A histidine sits on one of the strands of the target, a putative tRNA modification GTPase MnmE from Erysipelotrichaceae, where two helices of an 87-residue minibinder converge on it. All structures and binding outcomes described here come from computation, not measurement.

Target sequence: MFENTIAAISTSLQDGAISIIRLSGDQAIEITQKIFDRNIMNAKSHTIHYGFIIDPDKNPVDEVLISIFRAPKTYTREDIVEINCHGGTFITRKILSMALSAGADLAKPGEFTQRAFYHGRIDLSQAEAVQDMIEASNNTAATMAIHGIKGSVKKITPTFD

Starting binder sequence: DDDNEIDFEDMEEAAKDPFIVKVVARHLGRSKAFRKVAKKHGLTHEEFAKKIMKKGSATVKKVMRLMAEADDDDEELEAFLQKELFQ

Predicted structure:
């Protein structure tokens, strides 16, 4: 189980229709609750909740549908929240920023799938494909295991040091 | 709590909102049973989501409850969808 909750924009083919910010981790619901105008702390898994994302000044940012998925029957085997919003690029990035300010960490490339593998959600050949992508842009599996997944993407993305 | 999930007073009116339909269709589309029944009847996921929504909030909640309880291929959900929507 990972100690931190991650968030990212879920890039999707739903251009112009919906944008999705996804959170995964033990605090996914708690973090979303800090920026949502309806009470979701006791929401059951596989439910959808209507309301608004609100900024610190209590102004509505966007009208959203919040999808709640509670561990363990989730892609990552962790609690997952999806914030489905109307927003274009600006609003979507603002909501992500708000989730990060509320306690989430920005997900590393492939991190949702990586968590799914560590919790036994995906099989070896799916994990091997994701692992090959991660190792092509990150440090080796041994380095990952010994030092954790060090924000290695930053260190190797521009050039390998 | 239990009544915070989508429970639009007029689910037929909600089914006219493309945003709501797309979100519901995406949510339900995670179910193999949902996808299998949609394919069997030649419906897109959005068309099938609309059909479910037009049955009312109780039907939507029942489908989502069955999805939440399913482990793998959910024969109970598949049977419910066939009976409720095509009988």
């Amino acid at each position: 189980m990972f100690e931190n909750t991650i968030a990212a924009i879920s890039t999707s083919l739903q251009d112009g229709a919906i944008s999705i910010i996804r959170l995964s981790g033990d605090q996914a619901i708690e973090i979303t609750q800090k920026i949502f105008d309806r009470n979701i702390m006791n929401a059951k898994s596989h439910t959808i909740h209507y309301g608004f994302i609100i900024d610190p000044d209590k102004n509505p940012v966007d009208e959203v549908l919040i999808s709640i998925f509670r561990a363990p029957k989730t892609y990552t085997r962790e609690d997952i929240v999806e914030i489905n919003c109307h927003g274009g690029t600006f609003i979507t990035r603002k909501i992500l920023s708000m989730a990060l300010s509320a306690g989430a960490d920005l997900a590393k490339p492939g991190e949702f799938t990586q968590r799914a593998f560590y919790h036994g959600r995906i099989d070896l050949s799916q994990a091997e494909a994701v692992q090959d992508m991660i190792e092509a842009s990150n440090n080796t599996a041994a380095t990952m295991a010994i030092h954790g997944i060090k924000g290695s993407v930053k260190k190797i993305t521009p050039t390998f040091d | 709590d239990d009544d915070n999930e989508i429970d639009f007073e007029d689910m037929e009116e909600a089914a006219k909102d493309p945003f709501i339909v797309k979100v519901v269709a995406r949510h339900l589309g995670r179910s193999k049973a949902f996808r299998k029944v949609a394919k069997k009847h030649g419906l897109t996921h959005e068309e099938f989501a609309k059909k479910i929504m037009k049955k009312g909030s109780a039907t939507v909640k029942k489908v989502m409850r069955l999805m939440a309880e399913a482990d793998d291929d959910d024969e109970e959900l598949e049977a419910f969808l066939q009976k409720e929507l095509f009988q």

That histidine is the target's His46. The binder's helix 2 lies across the neighbouring strands, which present Ile48, Leu65, Phe69 and Glu82. Its helix 5 covers His46, and its N-terminal loop runs beside the target's Ile48 and His49.

## Trial 1: position 19

If p.Phe19Glu is made, predicted binding is far poorer than for the starting design. Phe19, in helix 2, rests against the target's Ile18, Leu65, Asn84, Cys85 and His86. With glutamate, no reliable binding arrangement emerges, probably because a charged group cannot replace a ring on this partly nonpolar patch.

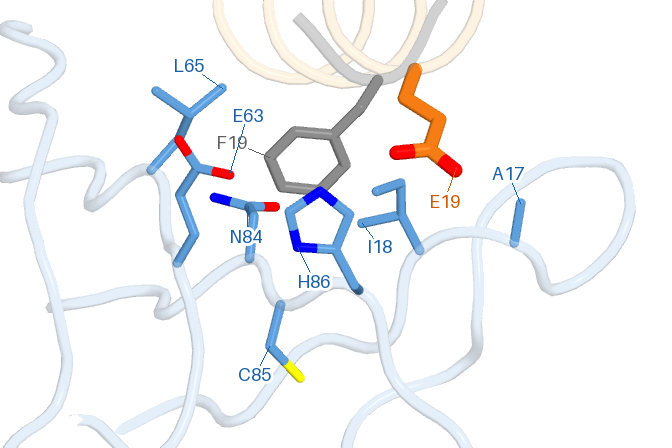
p.Phe19Glu near the target's Ile18, Leu65 and His86, with the old side chain gray, the new one orange and target residues blue. The close-ups each come from a single predicted structure, whose polar contacts are dashed; the discussion ignores those that don't recur across predictions.

## Trial 2: position 4

The computed outcome for p.Asn4Asp, against the starting design, is a wash. Asn4, in the N-terminal loop, hydrogen-bonds to the target's Asn39 backbone and His49. Aspartate keeps no lasting contact, although binder Ile20 now meets target Leu65. The loop's bonds here appear dispensable, and Asn4 stays.

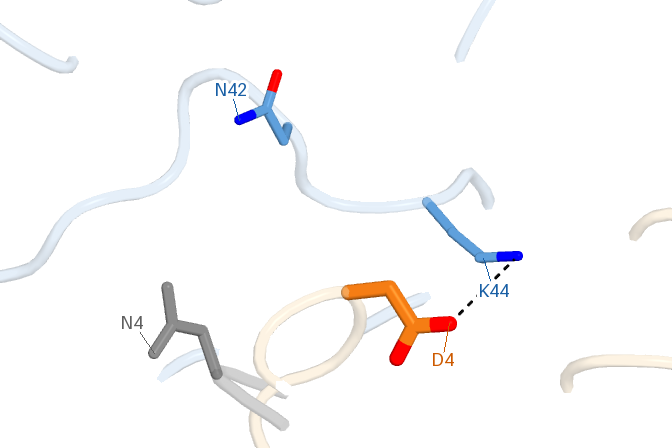
p.Asn4Asp near the target's Asn42 and Lys44, with the old binder laid onto the new pose.

## Trial 3: positions 19 and 27

The p.Phe19Ile/p.His27Gln variant is predicted to bind more weakly than the starting design. Ile19 reaches only the target's Ile18. Further along helix 2, Gln27 keeps histidine's hydrogen bond to the target's His46 backbone and adds one to Ser67, but no longer lies against His46 and Thr47. The binder shifts, losing backbone bonds from its N-terminal loop. Poorer coverage at position 19 is a plausible cause, though this pair cannot establish it.

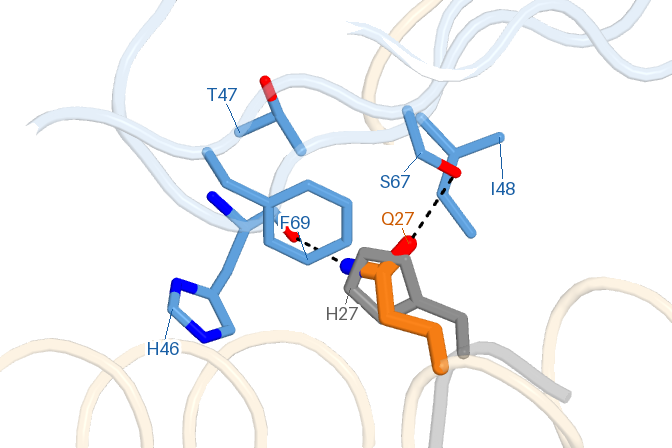
p.His27Gln with the target's His46, Ile48, Ser67 and Phe69.

## Trial 4: positions 64 and 65

Incorporating p.Met64Lys/p.Arg65Tyr is expected to reduce affinity greatly. In helix 5, Met64 covers the target's Ile48, while Arg65 lies against the like-charged Lys44. The variant has no dependable modelled placement. Lysine's charge may suit the hydrophobic Ile48 poorly, but the tyrosine could also be responsible.

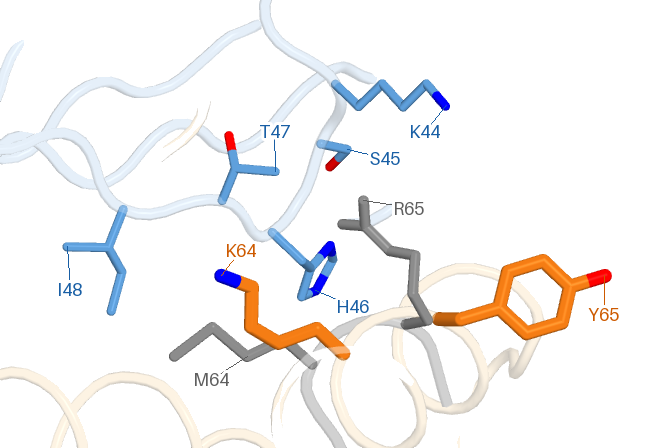
p.Met64Lys/p.Arg65Tyr near the target's Lys44, His46 and Ile48.

## Trial 5: positions 27 and 70

For p.His27Asn/p.Ala70Trp, predicted affinity stays level. The shorter Asn27 loses the target's His46, Thr47 and Phe69, but still touches Ile48 and hydrogen-bonds to Ser67. In the loop after helix 5, Trp70 bonds to target Lys73 through its backbone, as alanine does, so its ring adds no evident contact. Neither substitution is kept.

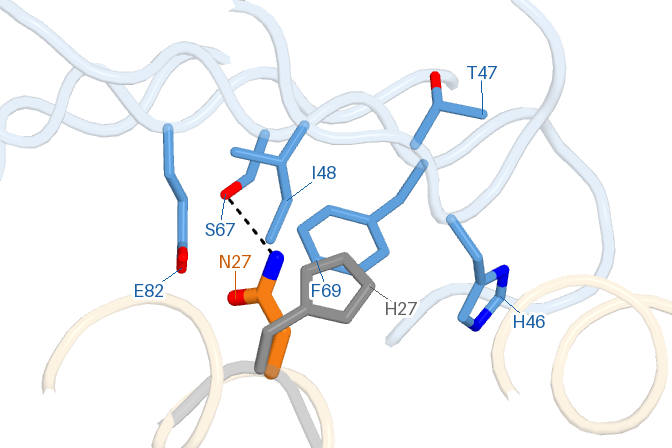
p.His27Asn with the target's His46, Ile48 and Ser67.

## Trial 6: position 19

The modelled interaction between the target and the p.Phe19Gln variant suffers badly. Of the target residues beneath phenylalanine, glutamine retains only Ile18. Since glutamine is neutral, charge alone is unlikely to explain the glutamate result. Taken with isoleucine, these variants suggest that the patch needs a broad nonpolar ring.

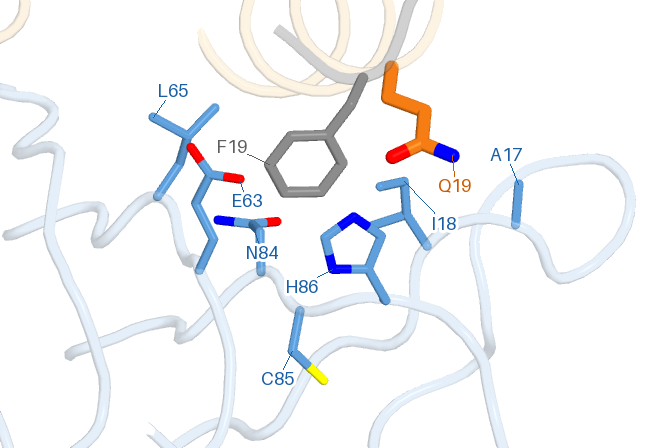
p.Phe19Gln with the target's Ile18, Leu65, Asn84 and His86.

## Trial 7: positions 30 and 68

If p.Arg30Glu/p.Ala68Glu is made, binding is likely to be poorer. Arg30, in helix 2, lies on the target's Phe69 and forms a salt bridge with Glu82. Glu30 does neither, and may be repelled by that carboxylate. In helix 5, Glu68 still touches target His46 and adds a backbone bond to Lys73, while binder His27 loses its bond to His46. The starting design remains the best design so far.

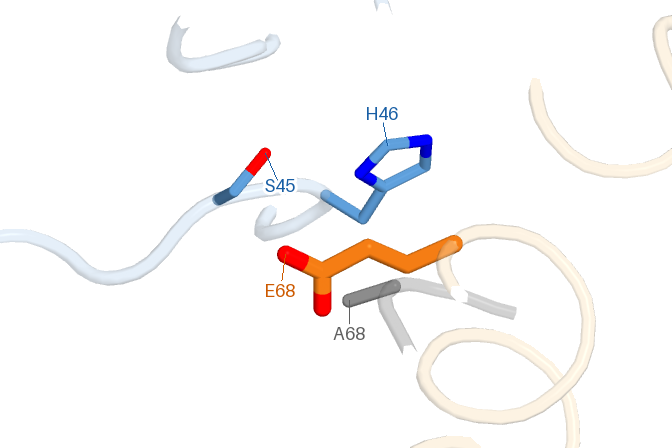
p.Ala68Glu beside the target's Ser45 and His46.

## Trial 8: positions 5 and 29

The predicted outcome for p.Glu5Asp/p.Gly29Ala is a gain. Loop residue Glu5 rests on the target's Thr47 and makes a backbone bond to His49, whereas Asp5 only grazes that strand. Position 29, in helix 2, has no persistent target contact either way. Binder Ile20 picks up target Leu65, but that also happens in trial 2 without benefit, so the contacts leave the gain unexplained. Both substitutions are carried forward.

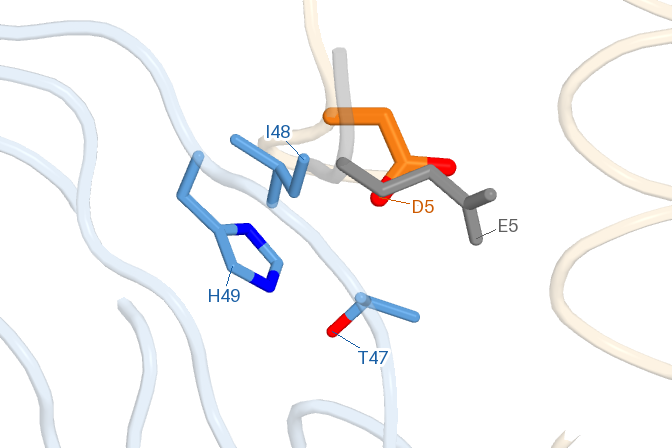
p.Glu5Asp beside the target's Thr47, Ile48 and His49.

## Trial 9: positions 27 and 32

The p.His27Tyr/p.Lys32Leu variant and the best design so far are predicted to bind about equally. Tyr27 keeps the target's Ile48 and Phe69 but gives up histidine's hydrogen bonds to His46 and Ser67. Position 32, in helix 3, stays clear of the target. Those bonds seem not to be essential, and the pair is not adopted.

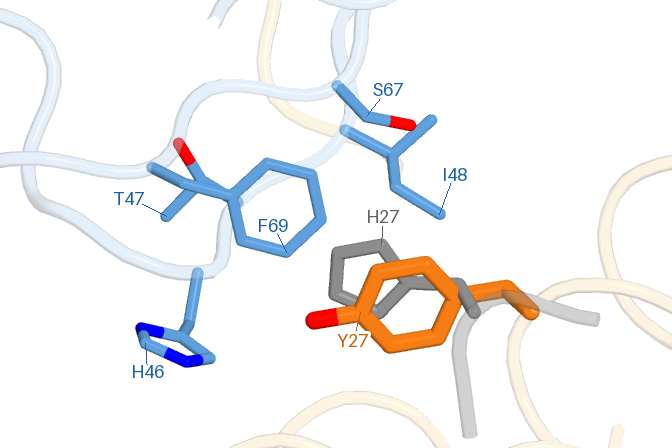
p.His27Tyr with the target's His46, Ile48, Ser67 and Phe69.

## Trial 10: positions 22 and 68

Incorporating p.Lys22Glu/p.Ala68Glu is predicted to reduce affinity. In helix 2, Glu22 keeps lysine's contact with the target's Ile18 but loses Ala17. Glu68 adds target Ser45 to alanine's contacts, while binder His27 loses its bond to Ser67. Glu68 is common to this loss and that of trial 7, which raises suspicion, but it is never tested alone.

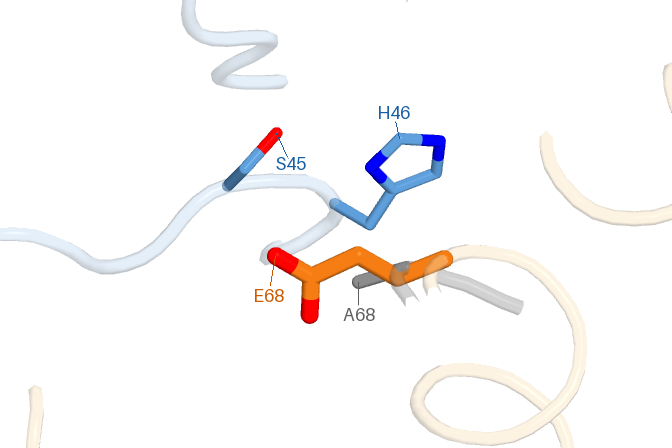
p.Ala68Glu with the target's Ser45 and His46.

## Trial 11: positions 23 and 68

For p.Val23His/p.Ala68Val, computed affinity falls steeply. Val23, in helix 2, nestles against the target's Ile18, Leu65 and Asn84. His23 leaves Ile18, reaches Ile48 and Ile66, and hydrogen-bonds to Ser67 and Asn84. Val68 keeps target His46 but loses the backbone bond to Lys73. The new hydrogen bonds bring no net benefit, perhaps because one or both larger side chains crowd a close fit.

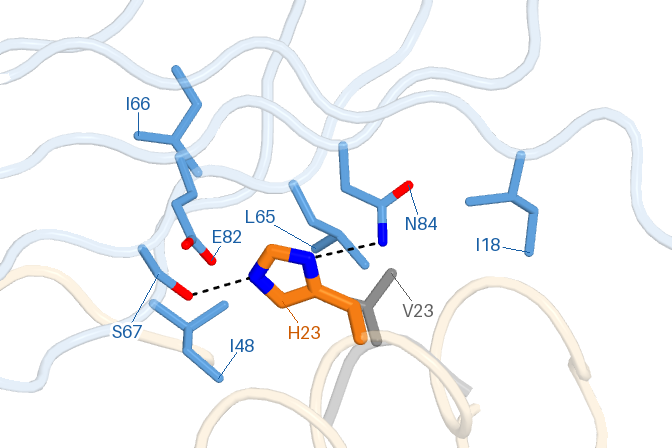
p.Val23His among the target's Ile18, Ile48, Leu65, Ser67 and Asn84.

## Trial 12: positions 20 and 30

The modelled interaction with the p.Ile20Leu/p.Arg30Lys variant is essentially unaffected. Both helix 2 substitutions conserve their chemistry. Leu20 still touches the target's Leu65, and Lys30 preserves the Phe69 contact and Glu82 salt bridge, although it sits near the target's positive Arg22. Neither is retained.

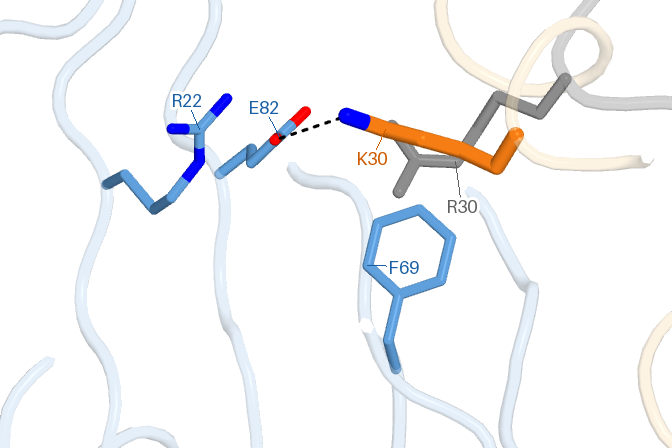
p.Arg30Lys with the target's Arg22, Phe69 and Glu82.

## Trial 13: position 30

If p.Arg30Tyr is made, binding is likely to be better. Tyrosine keeps the contact with the target's Phe69, lies against Glu82 and replaces the salt bridge with a hydrogen bond. Its ring probably fits this surface well, while its hydroxyl satisfies the carboxylate without placing positive charge near target Arg22. Tyr30 joins Asp5 and Ala29 in the best design so far.

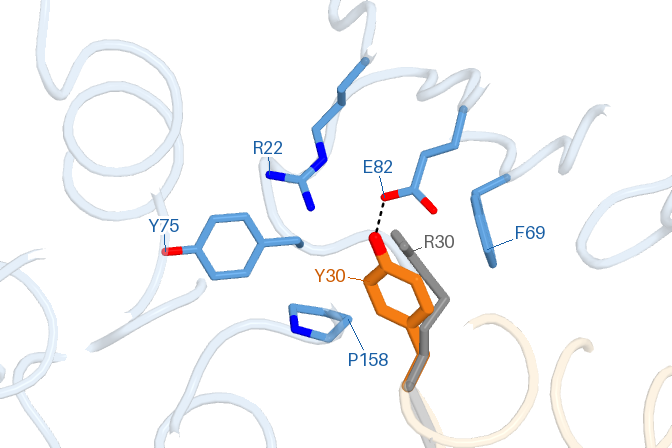
p.Arg30Tyr with the target's Arg22, Phe69 and Glu82, the old binder laid onto the new pose.

## Trial 14: positions 20 and 25

The computed outcome for p.Ile20Thr/p.Ala25Asn is a loss. The smaller, more polar Thr20 only brushes the target's Leu65, which isoleucine and leucine both contact. Position 25, also in helix 2, makes no regular target contact. Reduced hydrophobic cover is one possible cause, and asparagine's lower helix propensity is another.

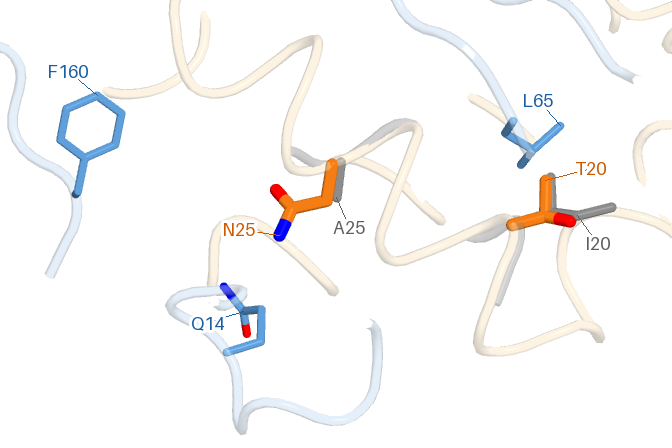
p.Ile20Thr/p.Ala25Asn with the target's Gln14, Leu65 and Phe160.

## Trial 15: positions 6 and 70

The p.Ile6Val/p.Ala70Leu variant is expected to bind about as well as the best design so far. In the N-terminal loop, Val6 still touches the target's Ile48 but loses the backbone hydrogen bond to it. Leu70, like alanine and tryptophan, engages target Lys73 through its backbone. Both loop positions appear tolerant, and both stay unchanged.

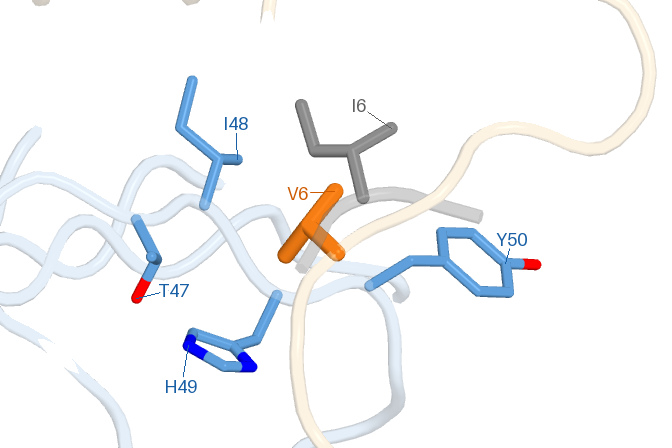
p.Ile6Val beside the target's Thr47, Ile48 and His49.

## Trial 16: position 26

Incorporating p.Arg26His is predicted to leave affinity about the same. Arg26, in helix 2, touches the target's Ile20 and pairs with Glu82, but lies near the like-charged Arg22. Histidine keeps Ile20 and hydrogen-bonds to Glu82. Losing the salt bridge may be offset by relief of that repulsion. Arg26 stays.

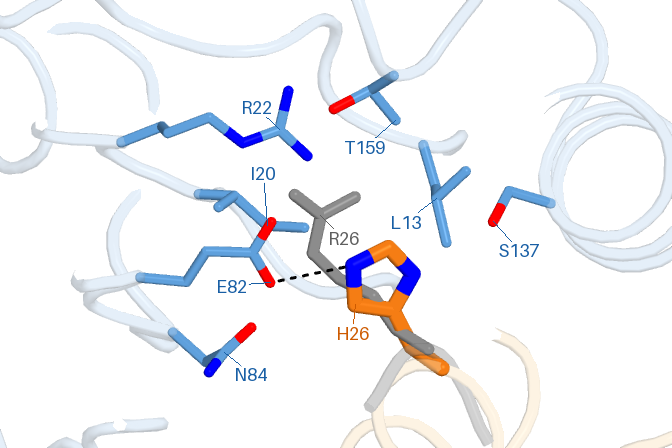
p.Arg26His with the target's Ile20, Arg22 and Glu82.

## Trial 17: position 27

For p.His27Gln, predicted affinity stays level, and histidine is retained. Glutamine preserves the hydrogen bonds to the target's His46 backbone and Ser67, along with the Ile48 and Phe69 contacts, though it covers less of His46 and Thr47. This tolerance points toward Ile19 as the cause of the loss in trial 3, although the surrounding design now differs.

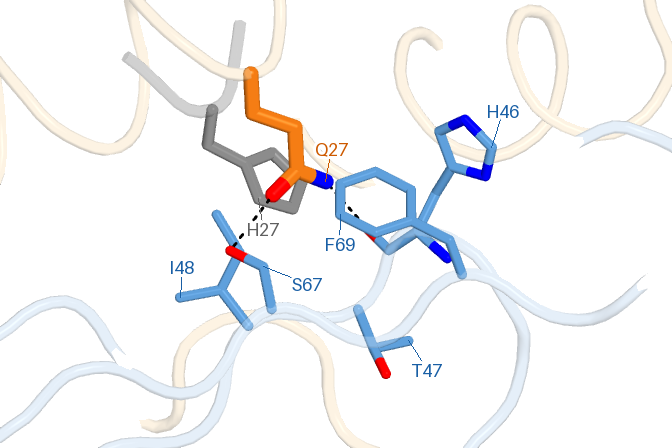
p.His27Gln with the target's His46, Thr47, Ile48, Ser67 and Phe69.

## Trial 18: positions 29 and 67

The modelled interaction between the target and the p.Ala29Gly/p.Met67Trp variant benefits. In helix 5, Met67 touches only the target's His46, whereas the broad Trp67 ring spans His46 and Phe69. Position 29 returns to glycine, still without steady target contact. Binder Phe8 and Val24 also gain contacts, with target Tyr50 and Ile48 respectively. Tryptophan is the likelier contributor, though its effect is not isolated. Both substitutions are kept.

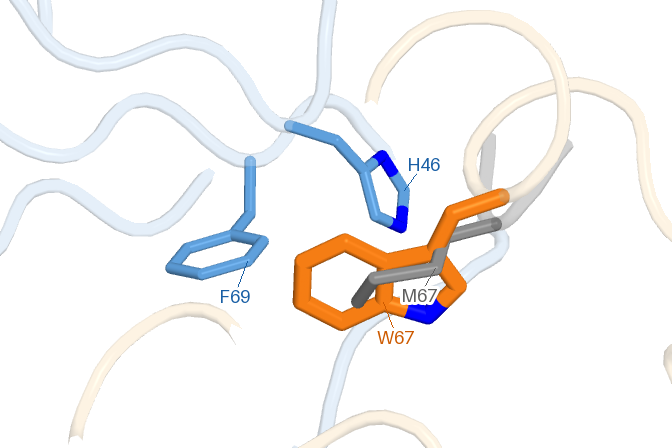
p.Met67Trp with the target's His46 and Phe69.

## The resulting binder

The design from trial 18 is the best overall. It carries p.Glu5Asp/p.Arg30Tyr/p.Met67Trp relative to the start and is predicted to bind far better, with a confidently modelled interface. Its N-terminal loop now engages through Asp7, which forms a salt bridge with target Arg38, and Phe8, which rests on target Tyr50 and Leu65.

Final binder sequence: DDDNDIDFEDMEEAAKDPFIVKVVARHLGYSKAFRKVAKKHGLTHEEFAKKIMKKGSATVKKVMRLWAEADDDDEELEAFLQKELFQ

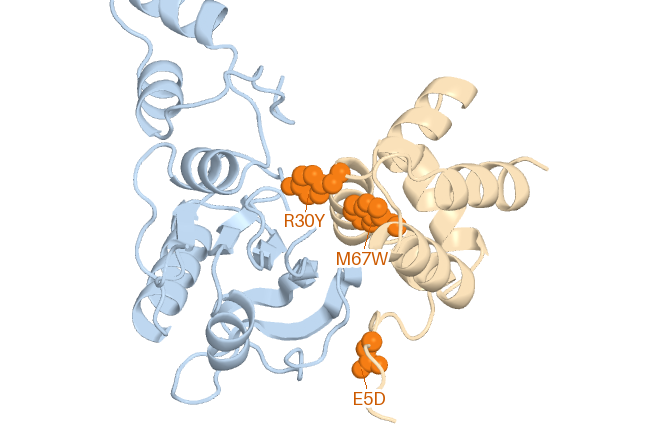
The whole final complex, with the target pale blue, the binder pale orange and side chains that differ from the start as orange spheres.

## What the target asks of a binder

The predictions favor aromatic side chains at key points of helices 2 and 5. The clearest are phenylalanine at binder position 19, over the target's Ile18, Leu65 and His86, and tyrosine at 30, against Phe69 and bonded to Glu82. Tryptophan at 67, spanning target His46 and Phe69, has support from a paired substitution.

Around these, the predictions favor isoleucine or leucine at binder position 20, valine at 23, methionine at 64 and alanine at 68, although the evidence again comes from pairs. Position 26 accepts arginine or histidine as a partner for target Glu82. Position 27 tolerates several side chains, all of which touch target Ile48, and loop positions 4, 6 and 70 offer little predicted gain from the changes tried.

Above all, the predictions argue against a polar or charged residue at binder position 19. More tentatively, they discourage glutamate at 22 or 30, lysine at 64, and added bulk at 23 or 68.